# Fitting a nanobody to a mannose-6-phosphate isomerase domain

How do you grip a patch of strands and loops where acidic side chains, polar groups and greasy surfaces sit side by side? A binder has to cover the hydrocarbon while finding partners for the polar atoms it takes out of water. Here the target is a mannose-6-phosphate isomerase type II C-terminal domain-containing protein from the Terrabacteria group, and the binder is a nanobody. Every structure and outcome below is computed, not measured.

Target: MNMYKNSQQETVERPWGNYTVLHQDAGYKVKIIEVNPGSKLSLQLHHKRSEHWVVLSGEAKITRDEEIFVLKPQESIDIPKEAKHRLENPTKVPLSIIEIQNGDYLEEDDIVRFDDIYGRTNS

Starting nanobody: QVQLQESGGGLVQPGGSLRLSCAASGTIFILAAFGWYRQAPGKERELVASISITGRTNYAESVEGRFTISRDNVKNTLYLQMNSLKPEDTAMYYCRDYATLSWGQGTQVTVSS

Here is the predicted structure of the unmutated complex.
């Protein structure tokens, strides 16, 4: 695998970290998501896509609907369509995951957020 | 088993340069992000620089512009090029593999006149 070819792909910066689309085609999109220490994404769901997450580096705290999972490198989880989910990095090291999206509509506007990403969840 | 072996530390005068290496084995190097950390006597271990799976780098403010982290995916080796060294850079330097959360044994860097 030739990692320097991936450096030409667009990385999108976010307050919690970044993501990079590695590949996409009809019906699927593959991203690397990197989450800064102590950061988390919003609690969200998608109507038209499912997701599969594989932890590559670090440890992930994952909310899926009413369940919380702690995943280590090489562990994975499915996120069905309509499932509420959140990816968090509660640790002091960077978290990296691969996200595989599947569905007929994979644009970034297919999202329902249940909290402000940086207005913090009121738990 | 993951093994991380640092080398390249030593004694250097202020303004000098050193290049640290971290040879990694027992891990899938290209699927891991890495970091260099340092710990001065009596202080907490702190992040100096990190490099992601895709090659993105981040630096502590105190070293930005002076240090460069890089990776050689053919040799499975992580590097830290340290330029314009200052006495406050004196510390034990460690590499860390974020895929296994393992630490190296460390290499001492001493900057003194």
């Amino acid at each position: 695998m030739n990692m320097y070819k991936n450096s030409q792909q667009e990385t999108v910066e976010r307050p919690w970290g970044n993501y990079t689309v590695l590949h996409q085609d009809a019906g699927y999109k593959v991203k690397i998501i990197e989450v800064n220490p102590g950061s988390k994404l919003s609690l969200q769901l998608h109507h038209k896509r499912s997701e599969h997450w594989v932890v590559l580096s670090g440890e992930a705290k994952i909310t899926r609907d009413e369940e919380i999972f702690v995943l280590k490198p090489q562990e994975s989880i499915d996120i069905p369509k309509e499932a509420k989910h959140r990816l968090e990095n509660p640790t002091k090291v960077p978290l990296s995951i691969i996200e595989i999206q599947n569905g007929d509509y994979l644009e970034e506007d297919d999202i329902v957020r249940f909290d402000d990403i940086y207005g913090r969840t009121n738990s | 088993q993951v093994q991380l072996q640092e080398s390249g530390g030593g004694l250097v005068q202020p303004g000098g340069s050193l290049r640290l290496s971290c040879a990694a084995s027992g891990t899938i190097f290209i699927l891991a992000a890495f970091g260099w950390y340092r710990q001065a006597p009596g202080k907490e271990r702190e992040l100096v620089a990190s490099i992601s799976i895709t090659g993105r780098t981040n630096y502590a403010e105190s070293v930005e512009g002076r240090f460069t982290i890089s990776r050689d995916n053919v040799k499975n080796t992580l590097y830290l090029q340290m330029n314009s060294l200052k006495p406050e850079d004196t510390a034990m330097y460690y590499c860390r593999d974020y895929a296994t959360l393992s630490w190296g044994q460390g290499t001492q860097v001493t900057v003194s006149s």

Numbering runs sequentially along each chain, without an antibody scheme. Mutations are always in the binder, and each mutant is built from and compared with the incumbent, the best design so far.

## A33N and Y98F

Is this pair favourable for binding? Yes, it is predicted to be. In CDR1, N33 keeps alanine's backbone hydrogen bond to target S57, adds bonds to target S96 and the P94 backbone, and rests against S57 and P94. In CDR3, F98 retains tyrosine's contacts with target G58, V93 and P94 and gains a backbone bond to S57. Neither mutation can be credited alone, and both carry forward.

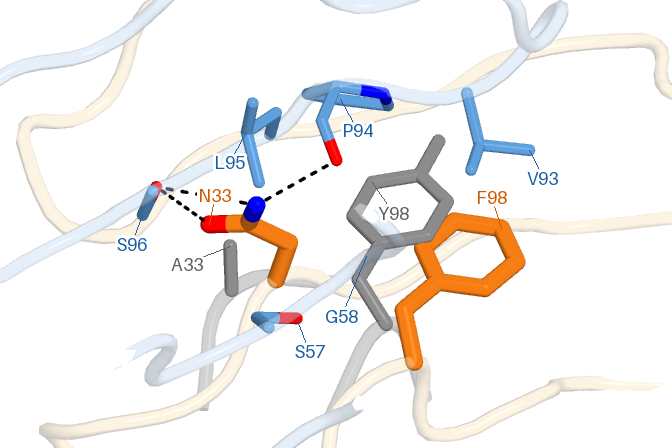
A33N and Y98F near target S57, P94 and S96, with old side chains gray, new ones orange and target residues blue. Dashes in these pictures mark polar contacts in a single prediction; the description keeps to bonds found in a majority of the models.

## N33Q and R56P

Does this mutant bind more tightly or more loosely? Far more loosely, the prediction says, with no reliable placement. Glutamine may overreach N33's partners, while proline in CDR2 cannot make R56's salt bridge to target E13.

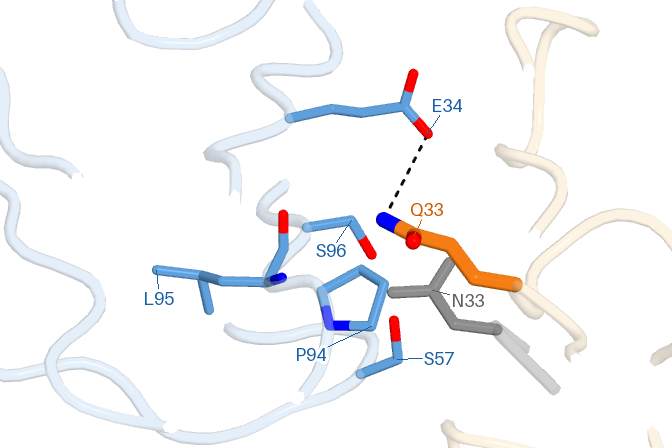
N33Q beside target S57, P94 and S96.

## F98P

Should F98P raise or lower binding? It is expected to lower it sharply. No convincing complex emerges. Proline lacks both an aromatic ring to cover target V93 and P94 and an amide hydrogen, which backbone pairing with target G58 may need.

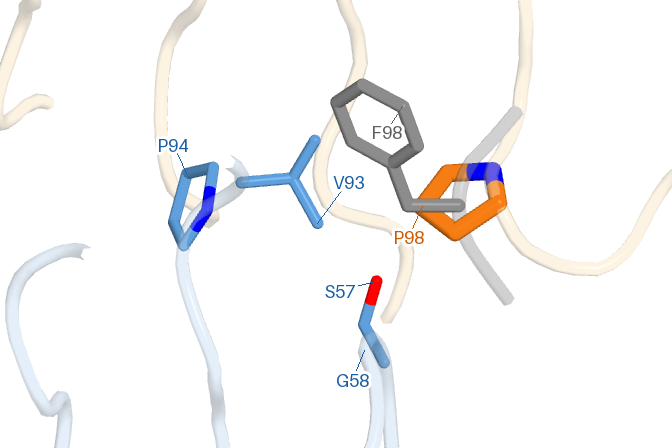
F98P overlaid on the incumbent's pose, near target G58, V93 and P94.

## A99G

Does A99G strengthen or weaken the complex? It weakens the modelled complex. This CDR3 residue keeps its backbone bond to target S57 but stops packing against it, suggesting that even a methyl group contributes.

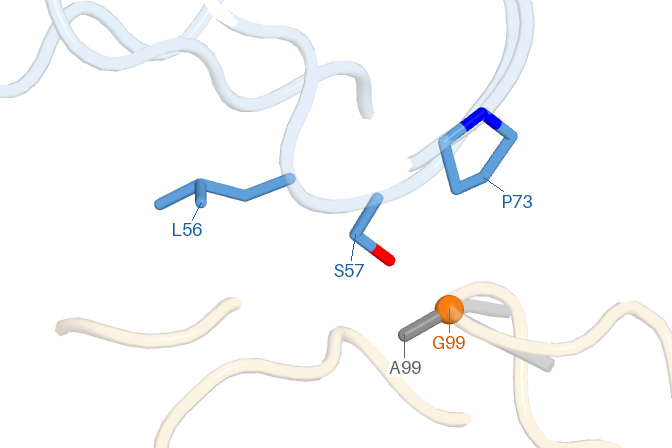
A99G beside target L56, S57 and P73.

## N33I

Is N33I a favourable change? No, it is predicted to be strongly unfavourable. Isoleucine touches target S57, P94 and L95 but loses the hydrogen bonds to P94 and S96. Elsewhere, binder S50, I53 and A99 lose packing while L101 gains some. Hydrocarbon seems a poor substitute for asparagine's amide.

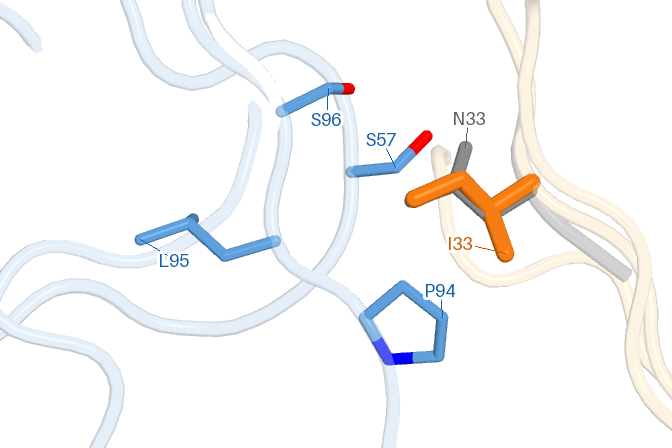
N33I among target S57, P94, L95 and S96.

## S50R and T54N

Is binding tighter or looser with these CDR2 mutations? Much looser, by prediction, and the arrangement is uncertain. Arginine may crowd the spot where S50 meets target P94, and asparagine may not reproduce T54's fit against target I32 and E34.

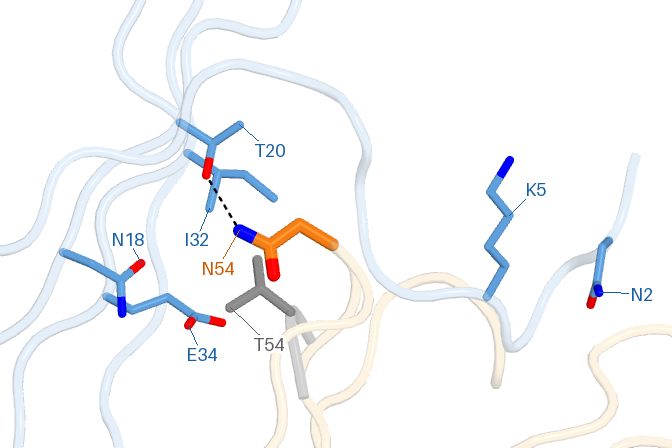
T54N near target T20, I32 and E34.

## N33D and F98L

Would this pair raise or lower affinity? Predicted affinity falls steeply, leaving no trustworthy structure. Aspartate cannot donate a side-chain hydrogen bond to the backbone of target P94, and leucine offers less surface than phenylalanine. Either could be responsible.

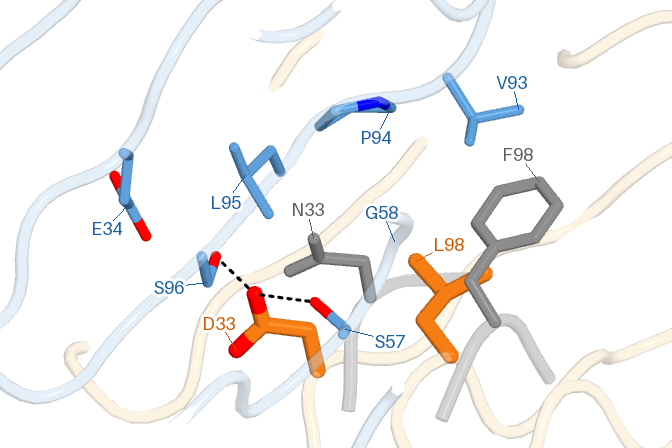
N33D and F98L near target S57, V93, P94 and S96.

## S52T and R56K

Do these mutations strengthen or weaken the complex? They strengthen it greatly in the model, and both join the incumbent. In CDR2, T52 keeps serine's hydrogen bond to target E34 and, with an extra methyl, now presses against E34 and P94. K56 trades the salt bridge with target E13 for a hydrogen bond to target N36. Their contributions cannot be separated.

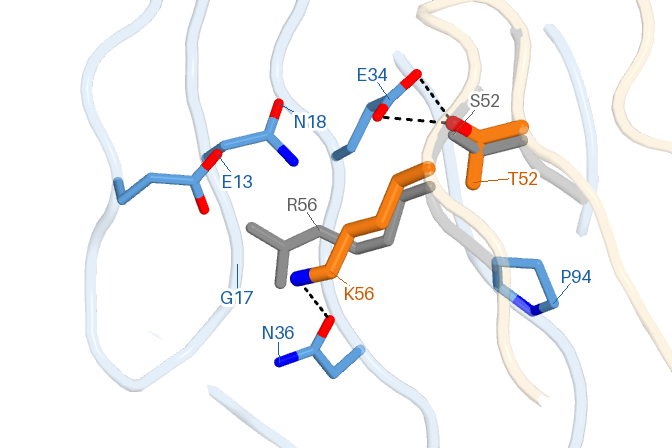
S52T and R56K with target E13, E34, N36 and P94.

## T52D and F98I

Are these changes favourable? No, computed binding is far worse, with no dependable binding mode. Aspartate would bring negative charge up to target E34, while isoleucine replaces the flat ring covering target V93 and P94. Both may hurt.

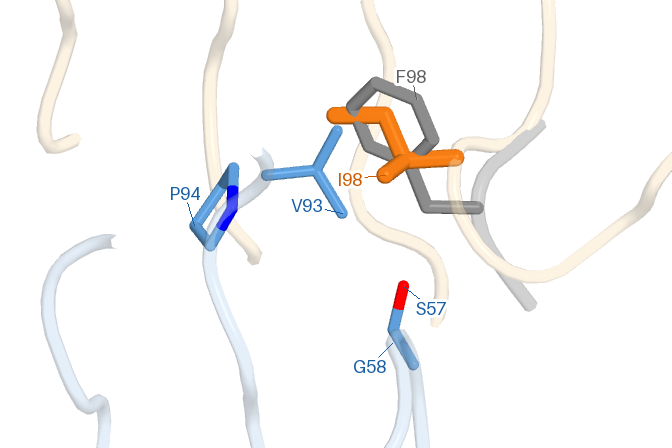
F98I superimposed on the incumbent's pose, beside target V93 and P94.

## T52E

Does T52E bind more tightly or more loosely than the incumbent? It is expected to bind far more loosely. The model cannot place it reliably, but a longer, acidic side chain probably crowds or repels target E34, threonine's partner.

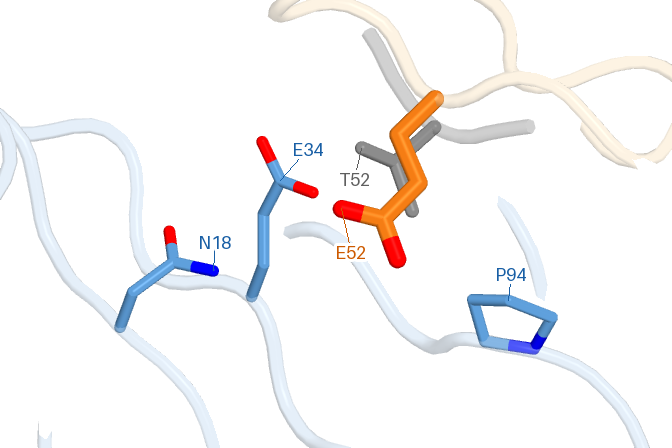
T52E near target N18, E34 and P94.

## I53K

Would I53K raise or lower binding? It lowers predicted binding drastically, and no clear pose remains. In CDR2, I53 leans on target L56, so lysine plausibly pays for bringing charge to a greasy surface.

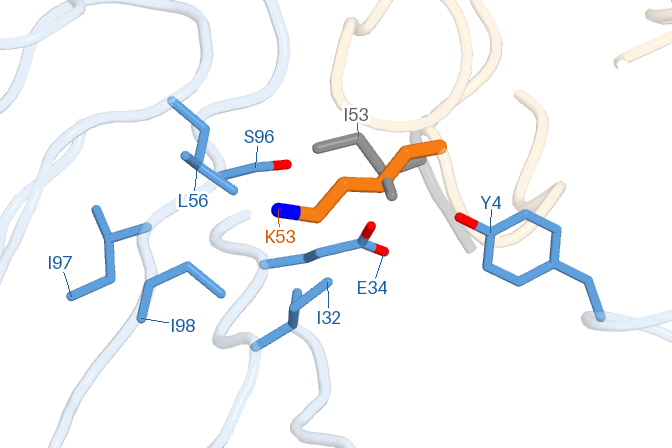
I53K laid onto the incumbent's pose, near target I32, E34 and L56.

## I30M and I53D

Does this pair strengthen or weaken the complex? The computed complex is much weaker, its geometry unresolved. I30, in CDR1, has no stable target contact in the incumbent. Charge at binder position 53 is again a suspect, though I30M is not cleared.

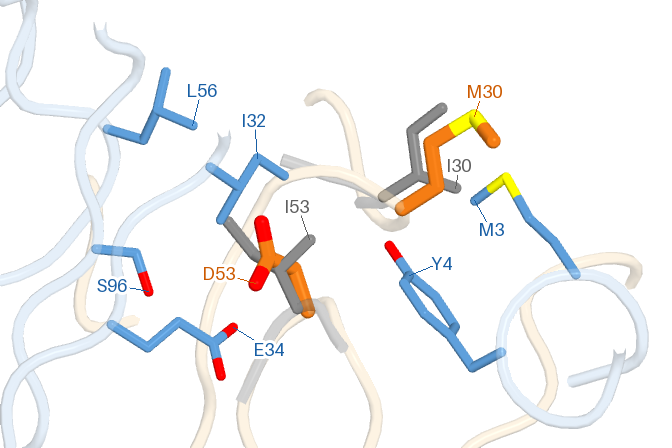
I30M and I53D on the incumbent's pose, with target M3, I32 and L56.

## F98Y and A99P

Is this CDR3 pair favourable? No, it is predicted to be highly unfavourable. Both residues still nestle against the target, but their backbone bonds to its S57 and G58 vanish, although binder N33 gains a bond to S57. Tyrosine paired with G58 in the starting design, so proline's restricted backbone is the likelier, though unproven, cause.

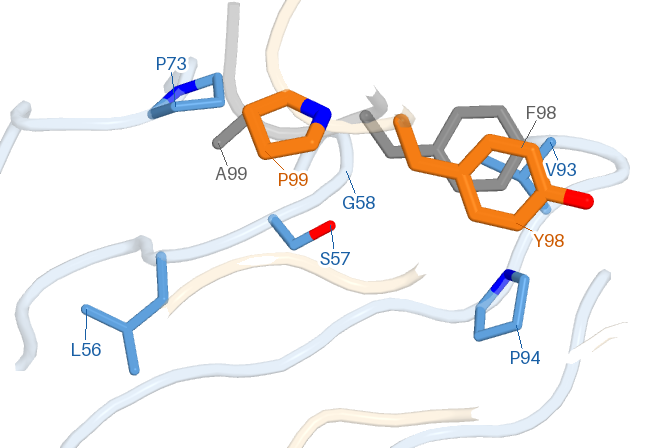
F98Y and A99P beside target S57, G58, V93 and P94.

## N33F

Does N33F tighten or loosen the grip? It loosens the predicted grip severely, yielding no credible pose. The ring is probably too bulky, and it cannot replace asparagine's hydrogen bonds to target P94 and S96.

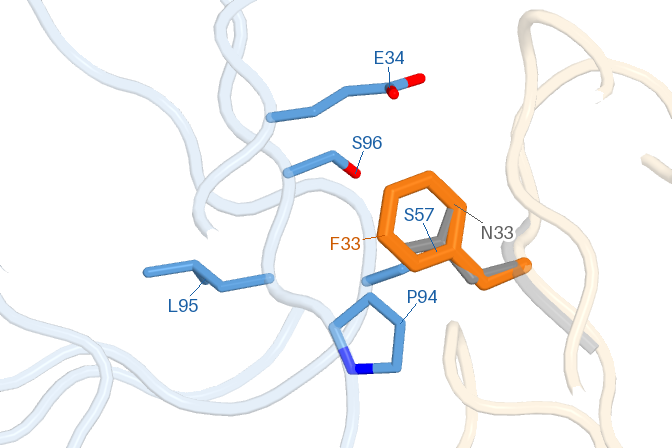
N33F near target S57, P94 and S96.

## K56T and F98T

Should these threonines raise or lower binding? Expect a large drop. The binder's placement is doubtful, but shorter side chains may fall short of target N36, lysine's partner, and uncover target V93 and P94.

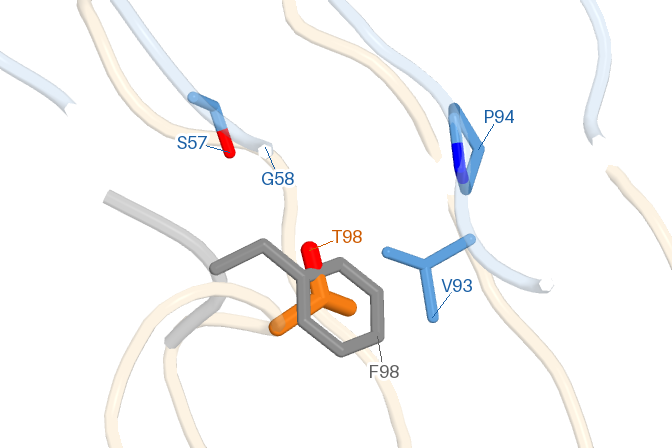
F98T beside target G58, V93 and P94.

## N33M and T54F

Is the complex stronger or weaker with this pair? Far weaker in the model, which settles on no firm arrangement. Both mutations remove polar groups that probably matter: N33's amide, facing target S96, and T54's hydroxyl, facing target E34.

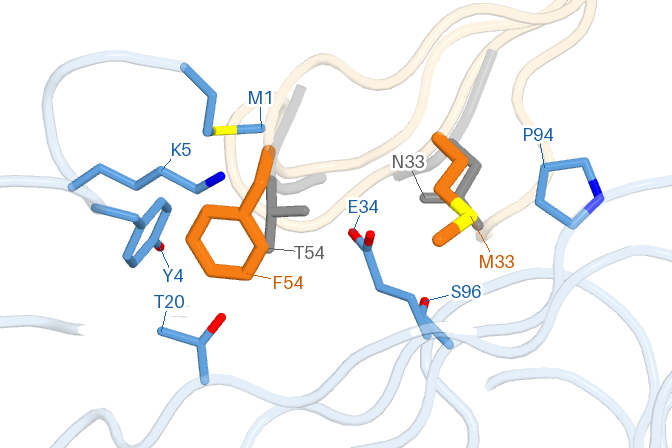
N33M and T54F with target Y4, E34, P94 and S96.

## N58F

Is N58F favourable for binding? Yes, predicted binding improves, and this mutant becomes the incumbent. Asparagine at this CDR2 position makes no lasting target contact, whereas phenylalanine lies against target N36, P37 and P94. The gain likely comes from covering more surface, since aromatic rings pack well against prolines.

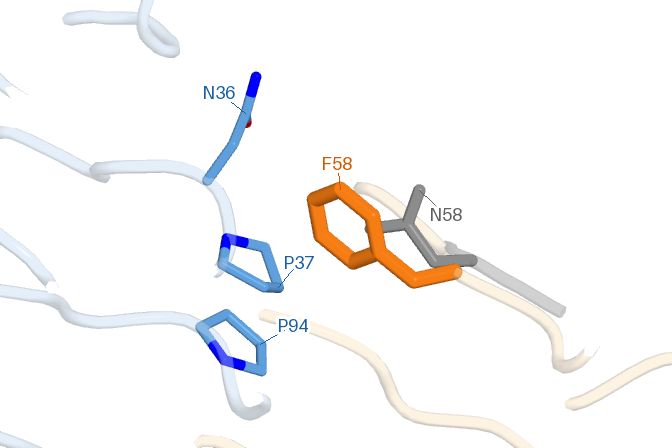
N58F beside target N36, P37 and P94.

## T54D and K56D

Does this mutant bind more tightly or more loosely? Much more loosely, the calculation suggests, with no well-defined complex. In the incumbent, T54 bonds to target E34, and K56 now reaches target E13 as well as N36. Aspartates would probably turn attraction to those glutamates into repulsion.

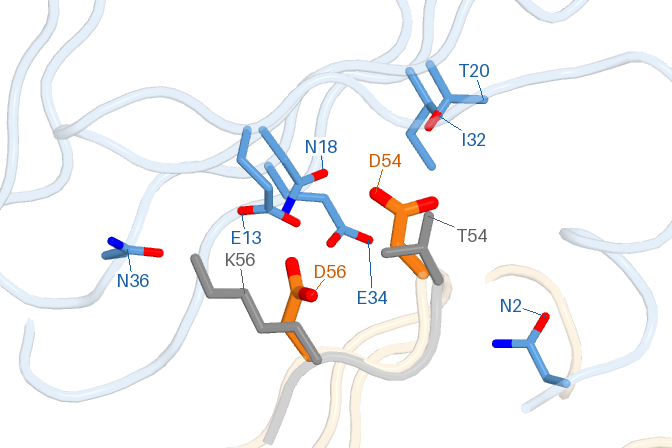
T54D and K56D mapped onto the incumbent's pose, near target E13, E34 and N36.

## What this target wants

The best design carries A33N, S52T, R56K, N58F and Y98F. It is predicted to bind far better than the start, with a confidently modelled interface.

Final nanobody: QVQLQESGGGLVQPGGSLRLSCAASGTIFILANFGWYRQAPGKERELVASITITGKTFYAESVEGRFTISRDNVKNTLYLQMNSLKPEDTAMYYCRDFATLSWGQGTQVTVSS

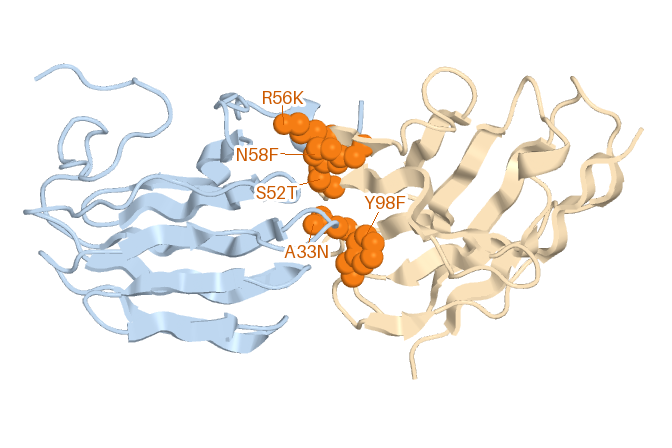
The final complex, with the target pale blue, the binder pale orange and side chains that differ from the start as orange spheres.

In CDR1, the predictions favour asparagine at position 33, bonding to target S96 and the P94 backbone. In CDR3, they favour F98 against target V93, a methyl at 99, and a backbone able to bond with target S57 and G58.

In CDR2, they favour small S50, threonines at 52 and 54 that both touch and hydrogen-bond to target E34, and hydrophobic I53 against target I32 and L56. Lysine at 56 suits target E13 and N36, while phenylalanine at 58 covers target P37 and P94.

The clearest predicted hazards, each tested alone, are large hydrophobic residues at 33, glutamate at 52, lysine at 53, proline at 98 and, less severely, glycine at 99. Paired mutations also caution against acids at 53, 54 and 56, bulk at 50, proline at 99 and losing the ring at 98. Overall, the predictions favour adding packing while keeping the hydrogen bonds intact.